Biochemist: The starting design is a nanobody against the small subunit of bacterial pivalyl-CoA mutase, with each chain numbered sequentially.

Target: MTGERKIRCLLGMLGTDVHTKGIRTLAQLFRDNGIEVVYLGEHNTVDGMVNAVIQEDVDLVGISFSIATYLHYAKELIDAMRARGVDHVPVMVGGLVHPDDHEPLRKLGVSGIFGPGSTTPEILAFVHSACLPPVQ

Starting nanobody: QLQLVESGGGLVQAGGSMRLSCAASGFISNYNVGWHRQAPGKQRELVAKIFGEKTYYDDSVKGRFTISRDNTKNTVYLQMNSLKVEDTAVYYCAAAGDEGGKRRGYWGQGTQVTVSS

Predicted structure:
């Protein structure tokens, strides 16, 4: 068995969303729990984010949303990841996501959905399951 | 300790079909579960995985292989259709999950699939 490596999670916001407090808090939670964070912050384009997924060879993508257009951006992100051959990487979304949008998001291919009532153990359990064990 | 046992492998002619099973000794409904394969002289490679409702397939098997899950039996399946000689490999089941706040990963011992021309 090769040595253990940390799960590498890309965290960011898409488009004009600038409410970074939640994603900064999540980044610190992940780092405190042995998860490597590639922090993109705000003002990302879909293409820029997919480029980072490929360049950093990430295991998981986390997107924080606080604006009403999140279904549009989630679709564009998933489609772009599929087109660029990185659809094996799971996507989680969080922030101000309405419960009525959970089913549409899952249908788009989002693997995890976390809203205001989600707990730290729930989020970490998802991250722990996101990657299959390393090949030895 | 969760155990994974692969079954269903064997010899099949090219163009044929085969279904592999990965039976878990415990509850795996919340786990990421996948199939890897290792052909002689090659590195083990991911073939397919299922995590929640999302499935993933390697391009070499897309349209021919289907991964599915039966949570009442704690079993994940790989249906392999239109088999090719190059699908010959040992197939391994792998799973990842969270147990008591800790990340856990498991591998099975593998099942041989041989596709003859």
């Amino acid at each position: 068995m090769t040595g253990e490596r940390k799960i590498r999670c890309l965290l960011g916001m898409l488009g004009t969303d600038v409410h970074t407090k939640g994603i900064r808090t999540l980044a610190q939670l992940f780092r405190d729990n042995g998860i490597e964070v590639v922090y993109l912050g705000e003002h990302n384009t879909v293409d820029g984010m997919v480029n980072a997924v490929i360049q950093e060879d990430v295991d998981l993508v986390g997107i924080s949303f606080s604006i009403a257009t999140y279904l549009h951006y989630a679709k564009e992100l998933i489609d772009a990841m599929r087109a660029r051959g990185v659809d094996h990487v799971p996507v989680m979304v969080g922030g101000l996501v309405h419960p009525d949008d959970h089913e549409p998001l899952r249908k788009l291919g989002v693997s995890g959905i976390f809203g205001p009532g989600s707990t730290t153990p729930e989020i970490l359990a998802f991250v722990h399951s996101a990657c299959l064990p390393p090949v030895q | 300790q969760l155990q994974l046992v692969e079954s269903g492998g064997g010899l099949v002619q090219a163009g044929g079909s085969m279904r592999l099973s990965c039976a878990a000794s415990g509850f795996i409904s919340n786990y990421n579960v996948g199939w890897h394969r290792q052909a002689p002289g090659k590195q083990r490679e991911l073939v397919a995985k299922i995590f929640g409702e999302k499935t993933y397939y390697d391009d070499s098997v897309k349209g021919r292989f289907t991964i599915s899950r039966d949570n009442t039996k704690n079993t994940v399946y790989l249906q392999m259709n239109s088999l090719k000689v190059e699908d010959t490999a040992v197939y391994y089941c792998a799973a990842a999950g969270d147990e008591g706040g800790k990340r856990r990963g498991y591998w099975g011992q593998g099942t041989q699939v041989t596709v003859s021309s």

How does it sit?

Structural biologist: It lies against the target's last helix and the tail that follows. In CDR1, Asn32 hydrogen-bonds to the target backbone at Ser129 and Ala130. CDR2 covers the target's loop from Asp87 to Pro90, while CDR3 and framework residues line the target from Ala125 to Val135. These structures, like every binding effect we discuss, are plausible computations rather than measurements.

Biochemist: What does the first step, N32D, do?

Structural biologist: Predicted binding is much weaker. Asn32 bonds to the helix end and rests on target Leu132, whereas the aspartate variant has no reliable placement. The two side chains are similar in size, so the likely problem is negative charge facing backbone carbonyls.

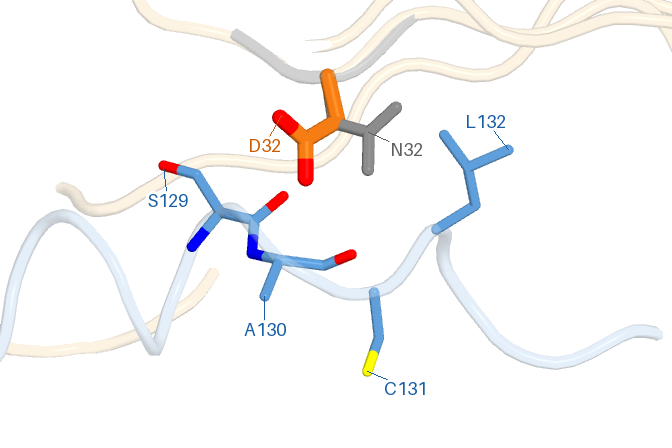
N32D overlaid on the earlier pose, with the old side chain gray, the new one orange, and target Ser129 to Leu132 blue. These views use one predicted model apiece and draw its polar contacts as dashes; the text goes by what most predictions agree on, which may be fewer bonds.

Biochemist: And Y106F, in CDR3?

Structural biologist: Predicted binding is about the same. Either ring only grazes target Pro133, so the hydroxyl seems dispensable. The starting design remains the incumbent, the best so far and the base for the next mutation.

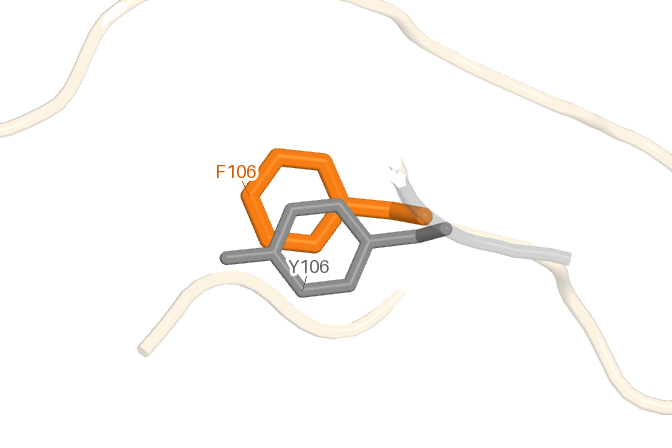
Y106F, with no target residue near enough to draw.

Biochemist: What about Y56Q, in CDR2?

Structural biologist: It ties in silico and is not kept. Tyr56 lies against target Asp87 and His88, and glutamine retains only His88. Binder Lys49 loses a hydrogen bond while Lys54 gains one, perhaps an even trade.

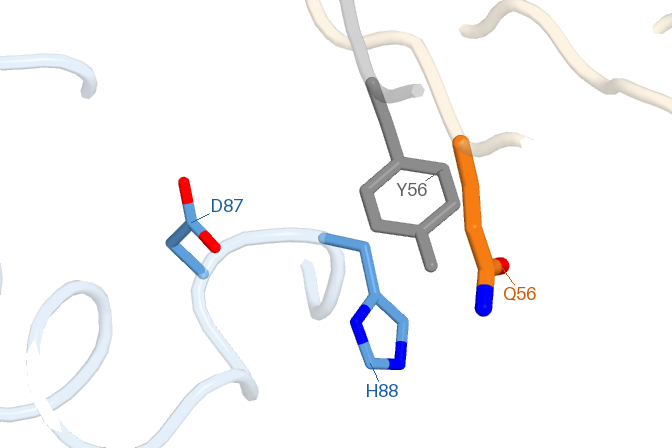
Y56Q beside target Asp87 and His88.

Biochemist: And nearby F51L?

Structural biologist: It is computed to be roughly neutral, so phenylalanine stays. Leucine keeps target Pro90 and Phe126 and exchanges Ser129 and Ala130 for Ser111. This patch apparently accepts either hydrophobic side chain.

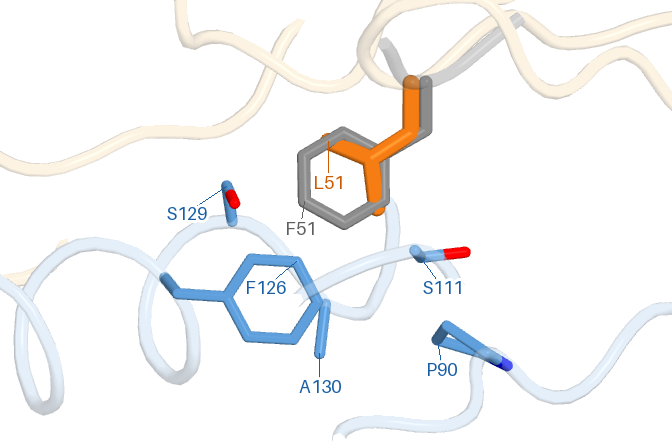
F51L among target Pro90, Ser111, Phe126, Ser129 and Ala130.

Biochemist: What happens with G34K, in CDR1?

Structural biologist: It underperforms badly in silico. Gly34 just brushes target Leu132, and with lysine no convincing complex emerges. A long, charged chain probably fits poorly beside that leucine.

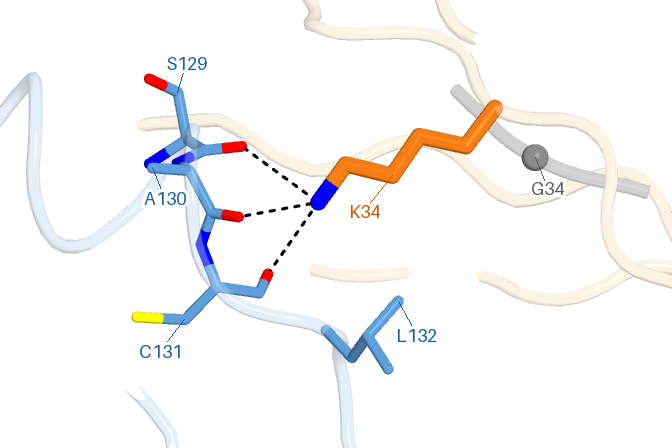
G34K near target Ser129 to Leu132.

Biochemist: How does A96W, in CDR3, fare?

Structural biologist: It is predicted to impair binding severely. The alanine methyl sits against target Leu132, while the tryptophan variant cannot be placed with confidence. I suspect there is no room for an indole.

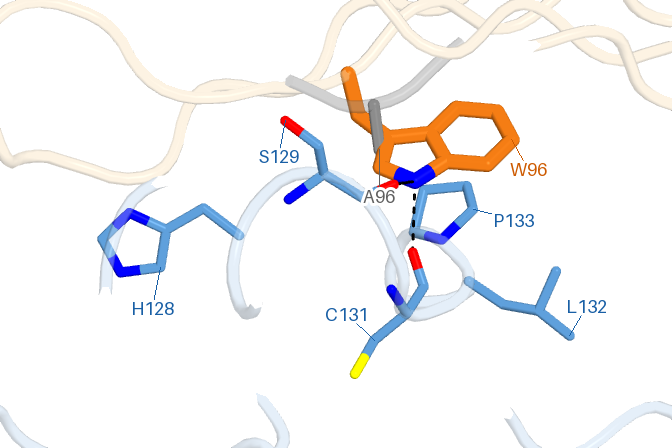
A96W with target His128, Ser129 and Cys131 to Pro133.

Biochemist: And N32A?

Structural biologist: Predicted binding is stronger, and this becomes the incumbent. In place of asparagine's hydrogen bonds, Ala32 bonds through its own backbone to that of target Ser129 and nestles against Ala130 and Leu132. A small, nonpolar side chain may let the main chains approach more closely.

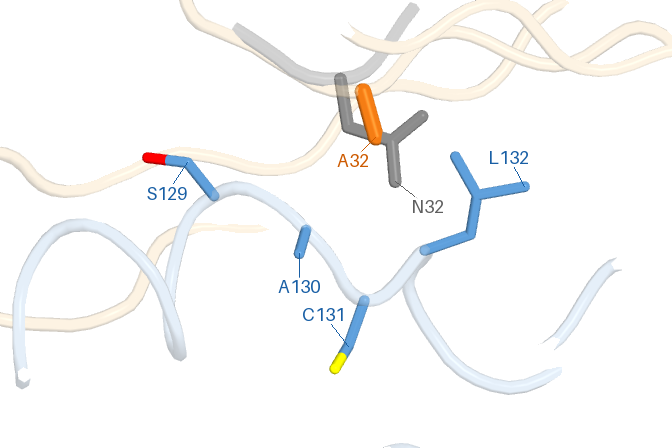
N32A beside target Ser129 to Leu132.

Biochemist: With Ala32 in place, what does R103W do in CDR3?

Structural biologist: It is computed to be unfavorable. Arg103 touches target Ile7 and His128 and bonds to the backbone of Arg5, Cys131 and Leu132. Tryptophan covers more of the target's tail and bonds to His128 and Cys131, but binder Asp98 loses its backbone bond to target Ser129. Added packing apparently fails to replace what arginine supplies.

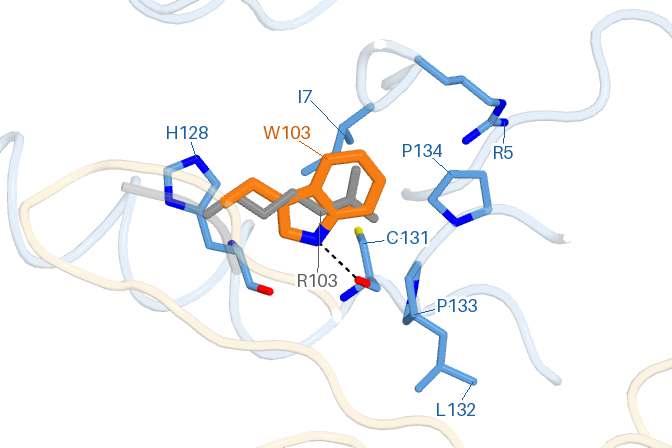
R103W with target Arg5, Ile7, His128 and Cys131 to Pro134.

Biochemist: What about G34Q?

Structural biologist: Predicted binding is far weaker. Where glycine skims target Leu132, glutamine also skims Cys131 and Pro133, but binder Ala32 loses both its backbone bond and its packing. The added side chain seems to prop CDR1 away.

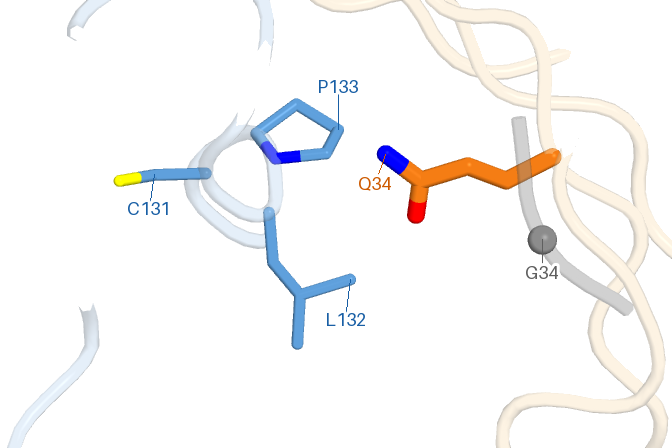
G34Q near target Cys131, Leu132 and Pro133.

Biochemist: And G34L?

Structural biologist: It also underperforms by a wide margin in silico. Leucine makes real contact with target Leu132 and Pro133, yet binder Ala32 loses the same interactions. Charged, polar and hydrophobic replacements all fare poorly, which points to size.

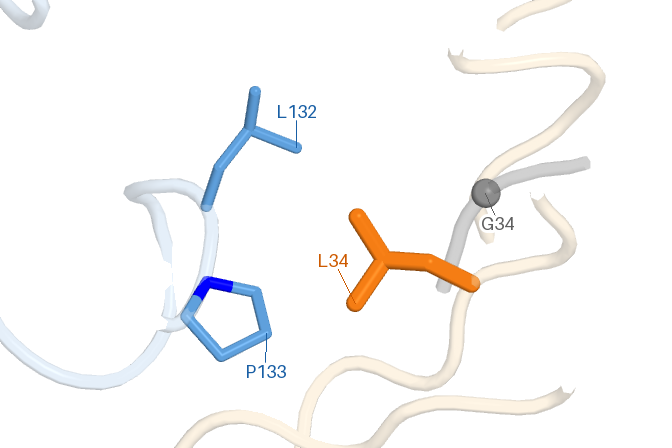
G34L beside target Leu132 and Pro133.

Biochemist: What does A32H give?

Structural biologist: The mutation is computed to be strongly unfavorable. Alanine's close fit at target Ser129, Ala130 and Leu132 gives way to an uncertain binding mode. The imidazole probably crowds the helix end.

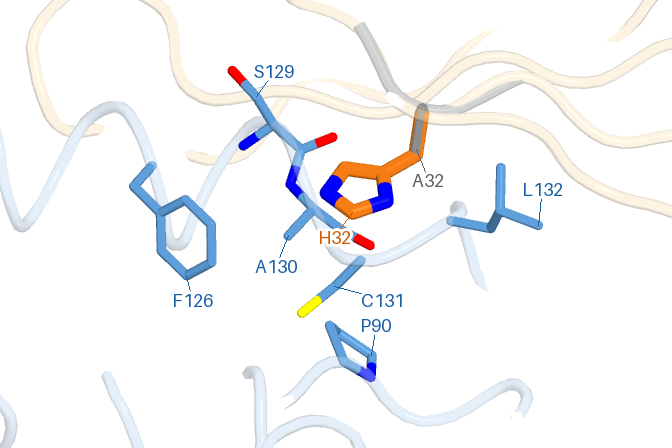
A32H overlaid on the earlier pose, with target Pro90, Phe126 and Ser129 to Leu132.

Biochemist: And G97T, in CDR3?

Structural biologist: It is predicted to impair binding. Glycine lightly touches target His128 and Ser129, and threonine only His128. Although contacts form elsewhere, binder Ala32 and Ala96 both come off target Leu132, suggesting that the branched residue shifts the fit.

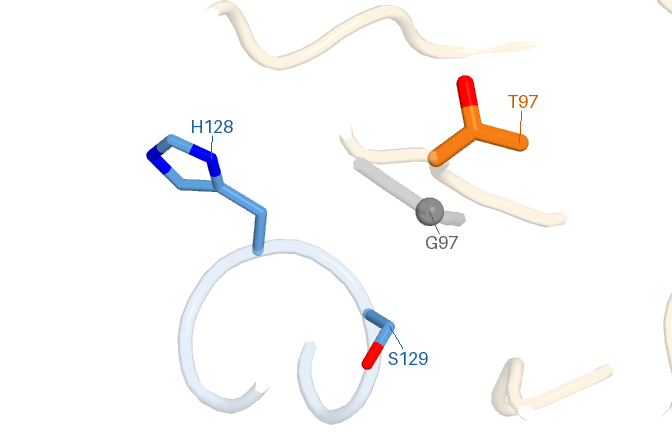
G97T near target His128 and Ser129.

Biochemist: How about K102P, in the same loop?

Structural biologist: It outperforms the incumbent in silico and is carried forward with N32A. Lysine only grazes target His128, and proline only Pro134 and Gln136, so direct contacts don't explain it. Proline restricts the backbone and may favor a different loop shape. In this model, binder Arg104 takes over from Arg103 at target Ile7, Cys131 and Leu132. Binder Leu46 also moves from target His88 to Leu132, and binder Lys49 loses its hydrogen bonds to the target.

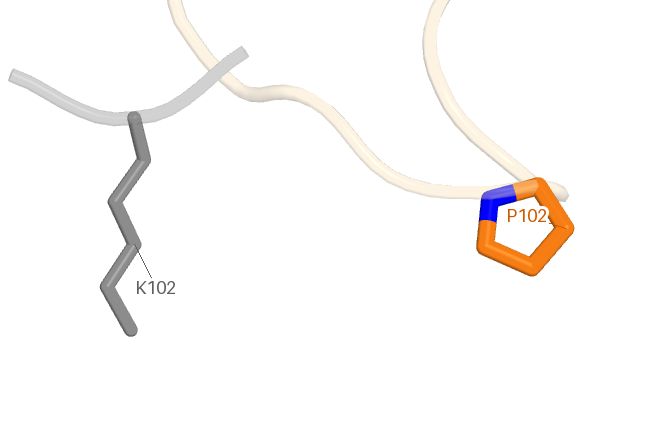
K102P with the old binder overlaid on the new pose and no target residue near enough to draw.

Biochemist: What does A32F do on that background?

Structural biologist: Predicted binding is much weaker. No trustworthy arrangement replaces alanine's snug contact with target Ser129, Ala130 and Leu132. As with histidine, the ring is probably too large.

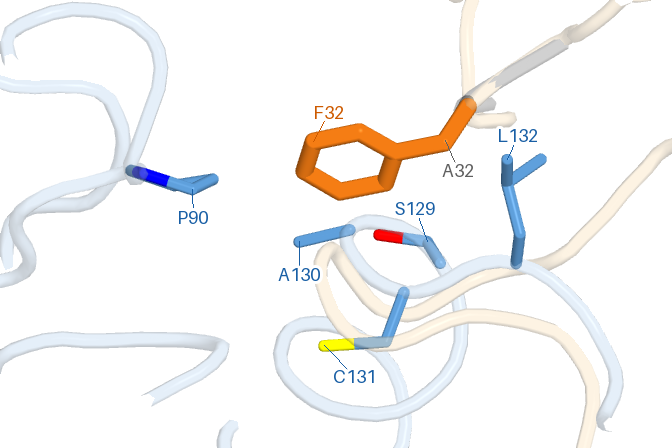
A32F overlaid on the earlier pose, with target Pro90 and Ser129 to Leu132.

Biochemist: And A96I?

Structural biologist: That is computed to be highly unfavorable. Ala96 now rests on target Ser129, and with isoleucine the nanobody finds no dependable position. Taken with tryptophan, this suggests a space too tight for much beyond a methyl.

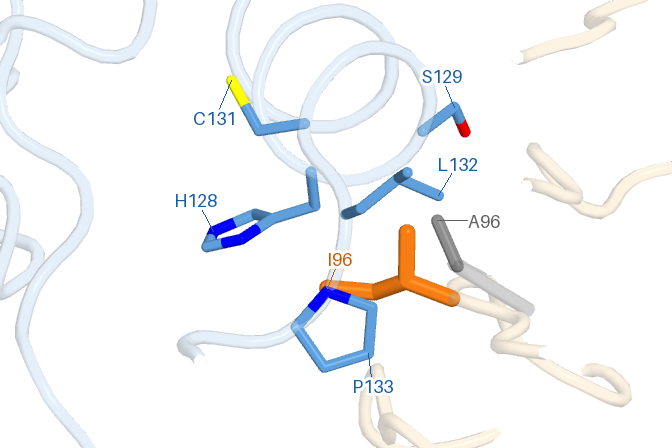
A96I with target His128, Ser129 and Cys131 to Pro133.

Biochemist: What about G100Q, also in CDR3?

Structural biologist: It underperforms in silico. The Gly100 backbone hydrogen-bonds to target His128, whereas glutamine merely leans on that residue, and binder Gly97 loses its bond to target Ser129. Glycine may permit a turn that aligns these backbone groups.

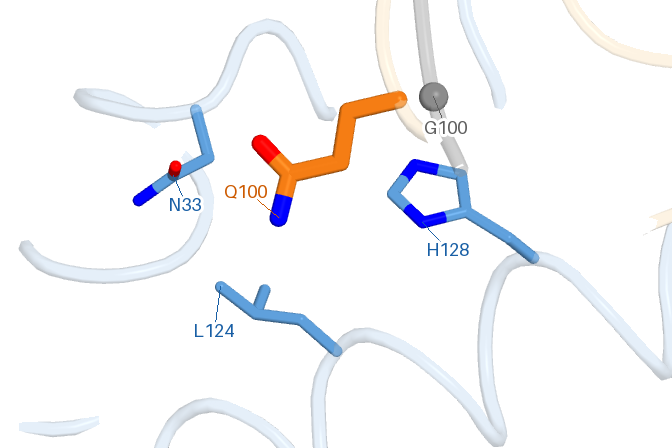
G100Q with target Asn33, Leu124 and His128.

Biochemist: And R104K?

Structural biologist: It is predicted to impair binding greatly. Arg104 lies along target Ile7, Pro133 and Pro134 and bonds to the backbone of Cys131 and Leu132. Lysine holds no lasting contact, and binder Gly97, Asp98 and Gly100 lose their backbone bonds too. Since the charge is unchanged, the flat guanidinium with its several donors is probably what matters.

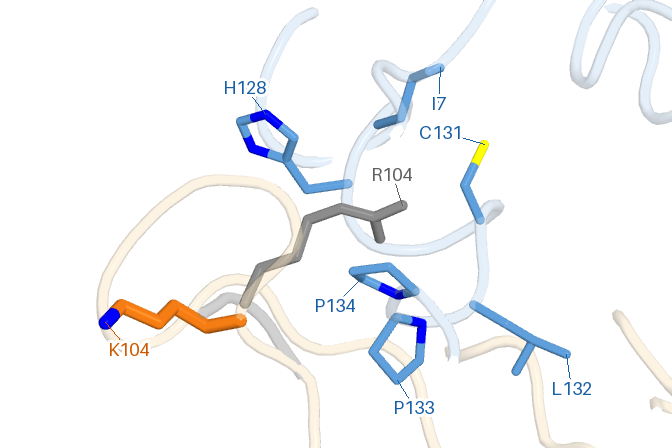
R104K with target Ile7, His128 and Cys131 to Pro134.

Biochemist: How does K54Y, in CDR2, fare?

Structural biologist: Predicted binding is far weaker. Lys54 bridges the target backbone at Asp87 and Gly109 while touching His88 and Pro90. Tyrosine lies instead against target Arg106 and Gly109 to Ser111, bonding to Val110, and binder Gly97 and Asp98 lose their bonds to the helix. A flexible amine likely suits the carbonyls of these loops better.

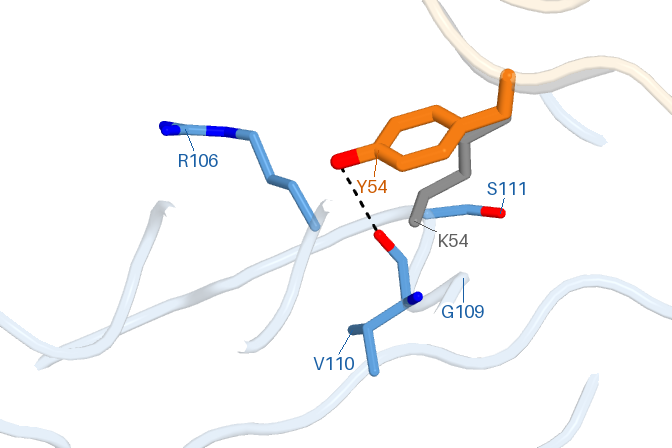
K54Y with the old binder overlaid on the new pose, beside target Arg106 and Gly109 to Ser111.

Biochemist: Which design is best overall?

Structural biologist: The one carrying N32A and K102P. It far outperforms the start in silico, and its interface is modelled with confidence.

Final nanobody: QLQLVESGGGLVQAGGSMRLSCAASGFISNYAVGWHRQAPGKQRELVAKIFGEKTYYDDSVKGRFTISRDNTKNTVYLQMNSLKVEDTAVYYCAAAGDEGGPRRGYWGQGTQVTVSS

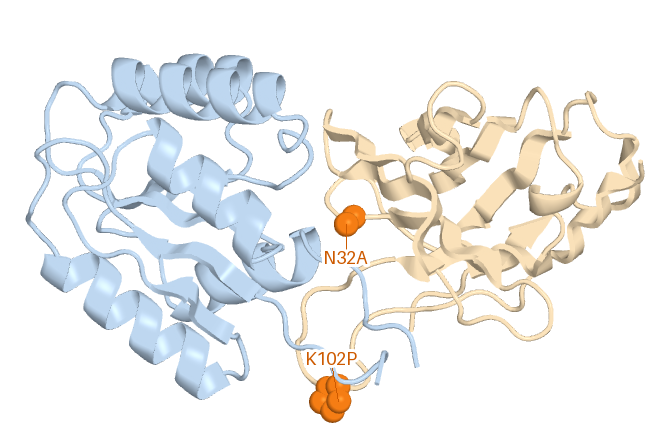
The final complex, with the target pale blue, the binder pale orange, and the N32A and K102P side chains as orange spheres.

Biochemist: So what does this target want from a binder?

Structural biologist: The predictions favor close hydrogen bonding to its helix end and tail, largely through the target's backbone, with nonpolar packing around Leu132 and Pro133. On the binder, that means alanine at 32 and 96 and glycine at 34, 97 and 100. Arg104 holds the tail, Lys54 bridges the neighboring loops, and Pro102 may shape CDR3. There is more freedom at 51, which takes phenylalanine or leucine, at 56, tyrosine or glutamine, and at 106, tyrosine or phenylalanine.

They disfavor negative charge or rings at 32, added bulk at the other small positions, tryptophan at 103, tyrosine at 54, and even lysine at 104. Extra packing is not expected to pay when it costs backbone hydrogen bonds to the helix end.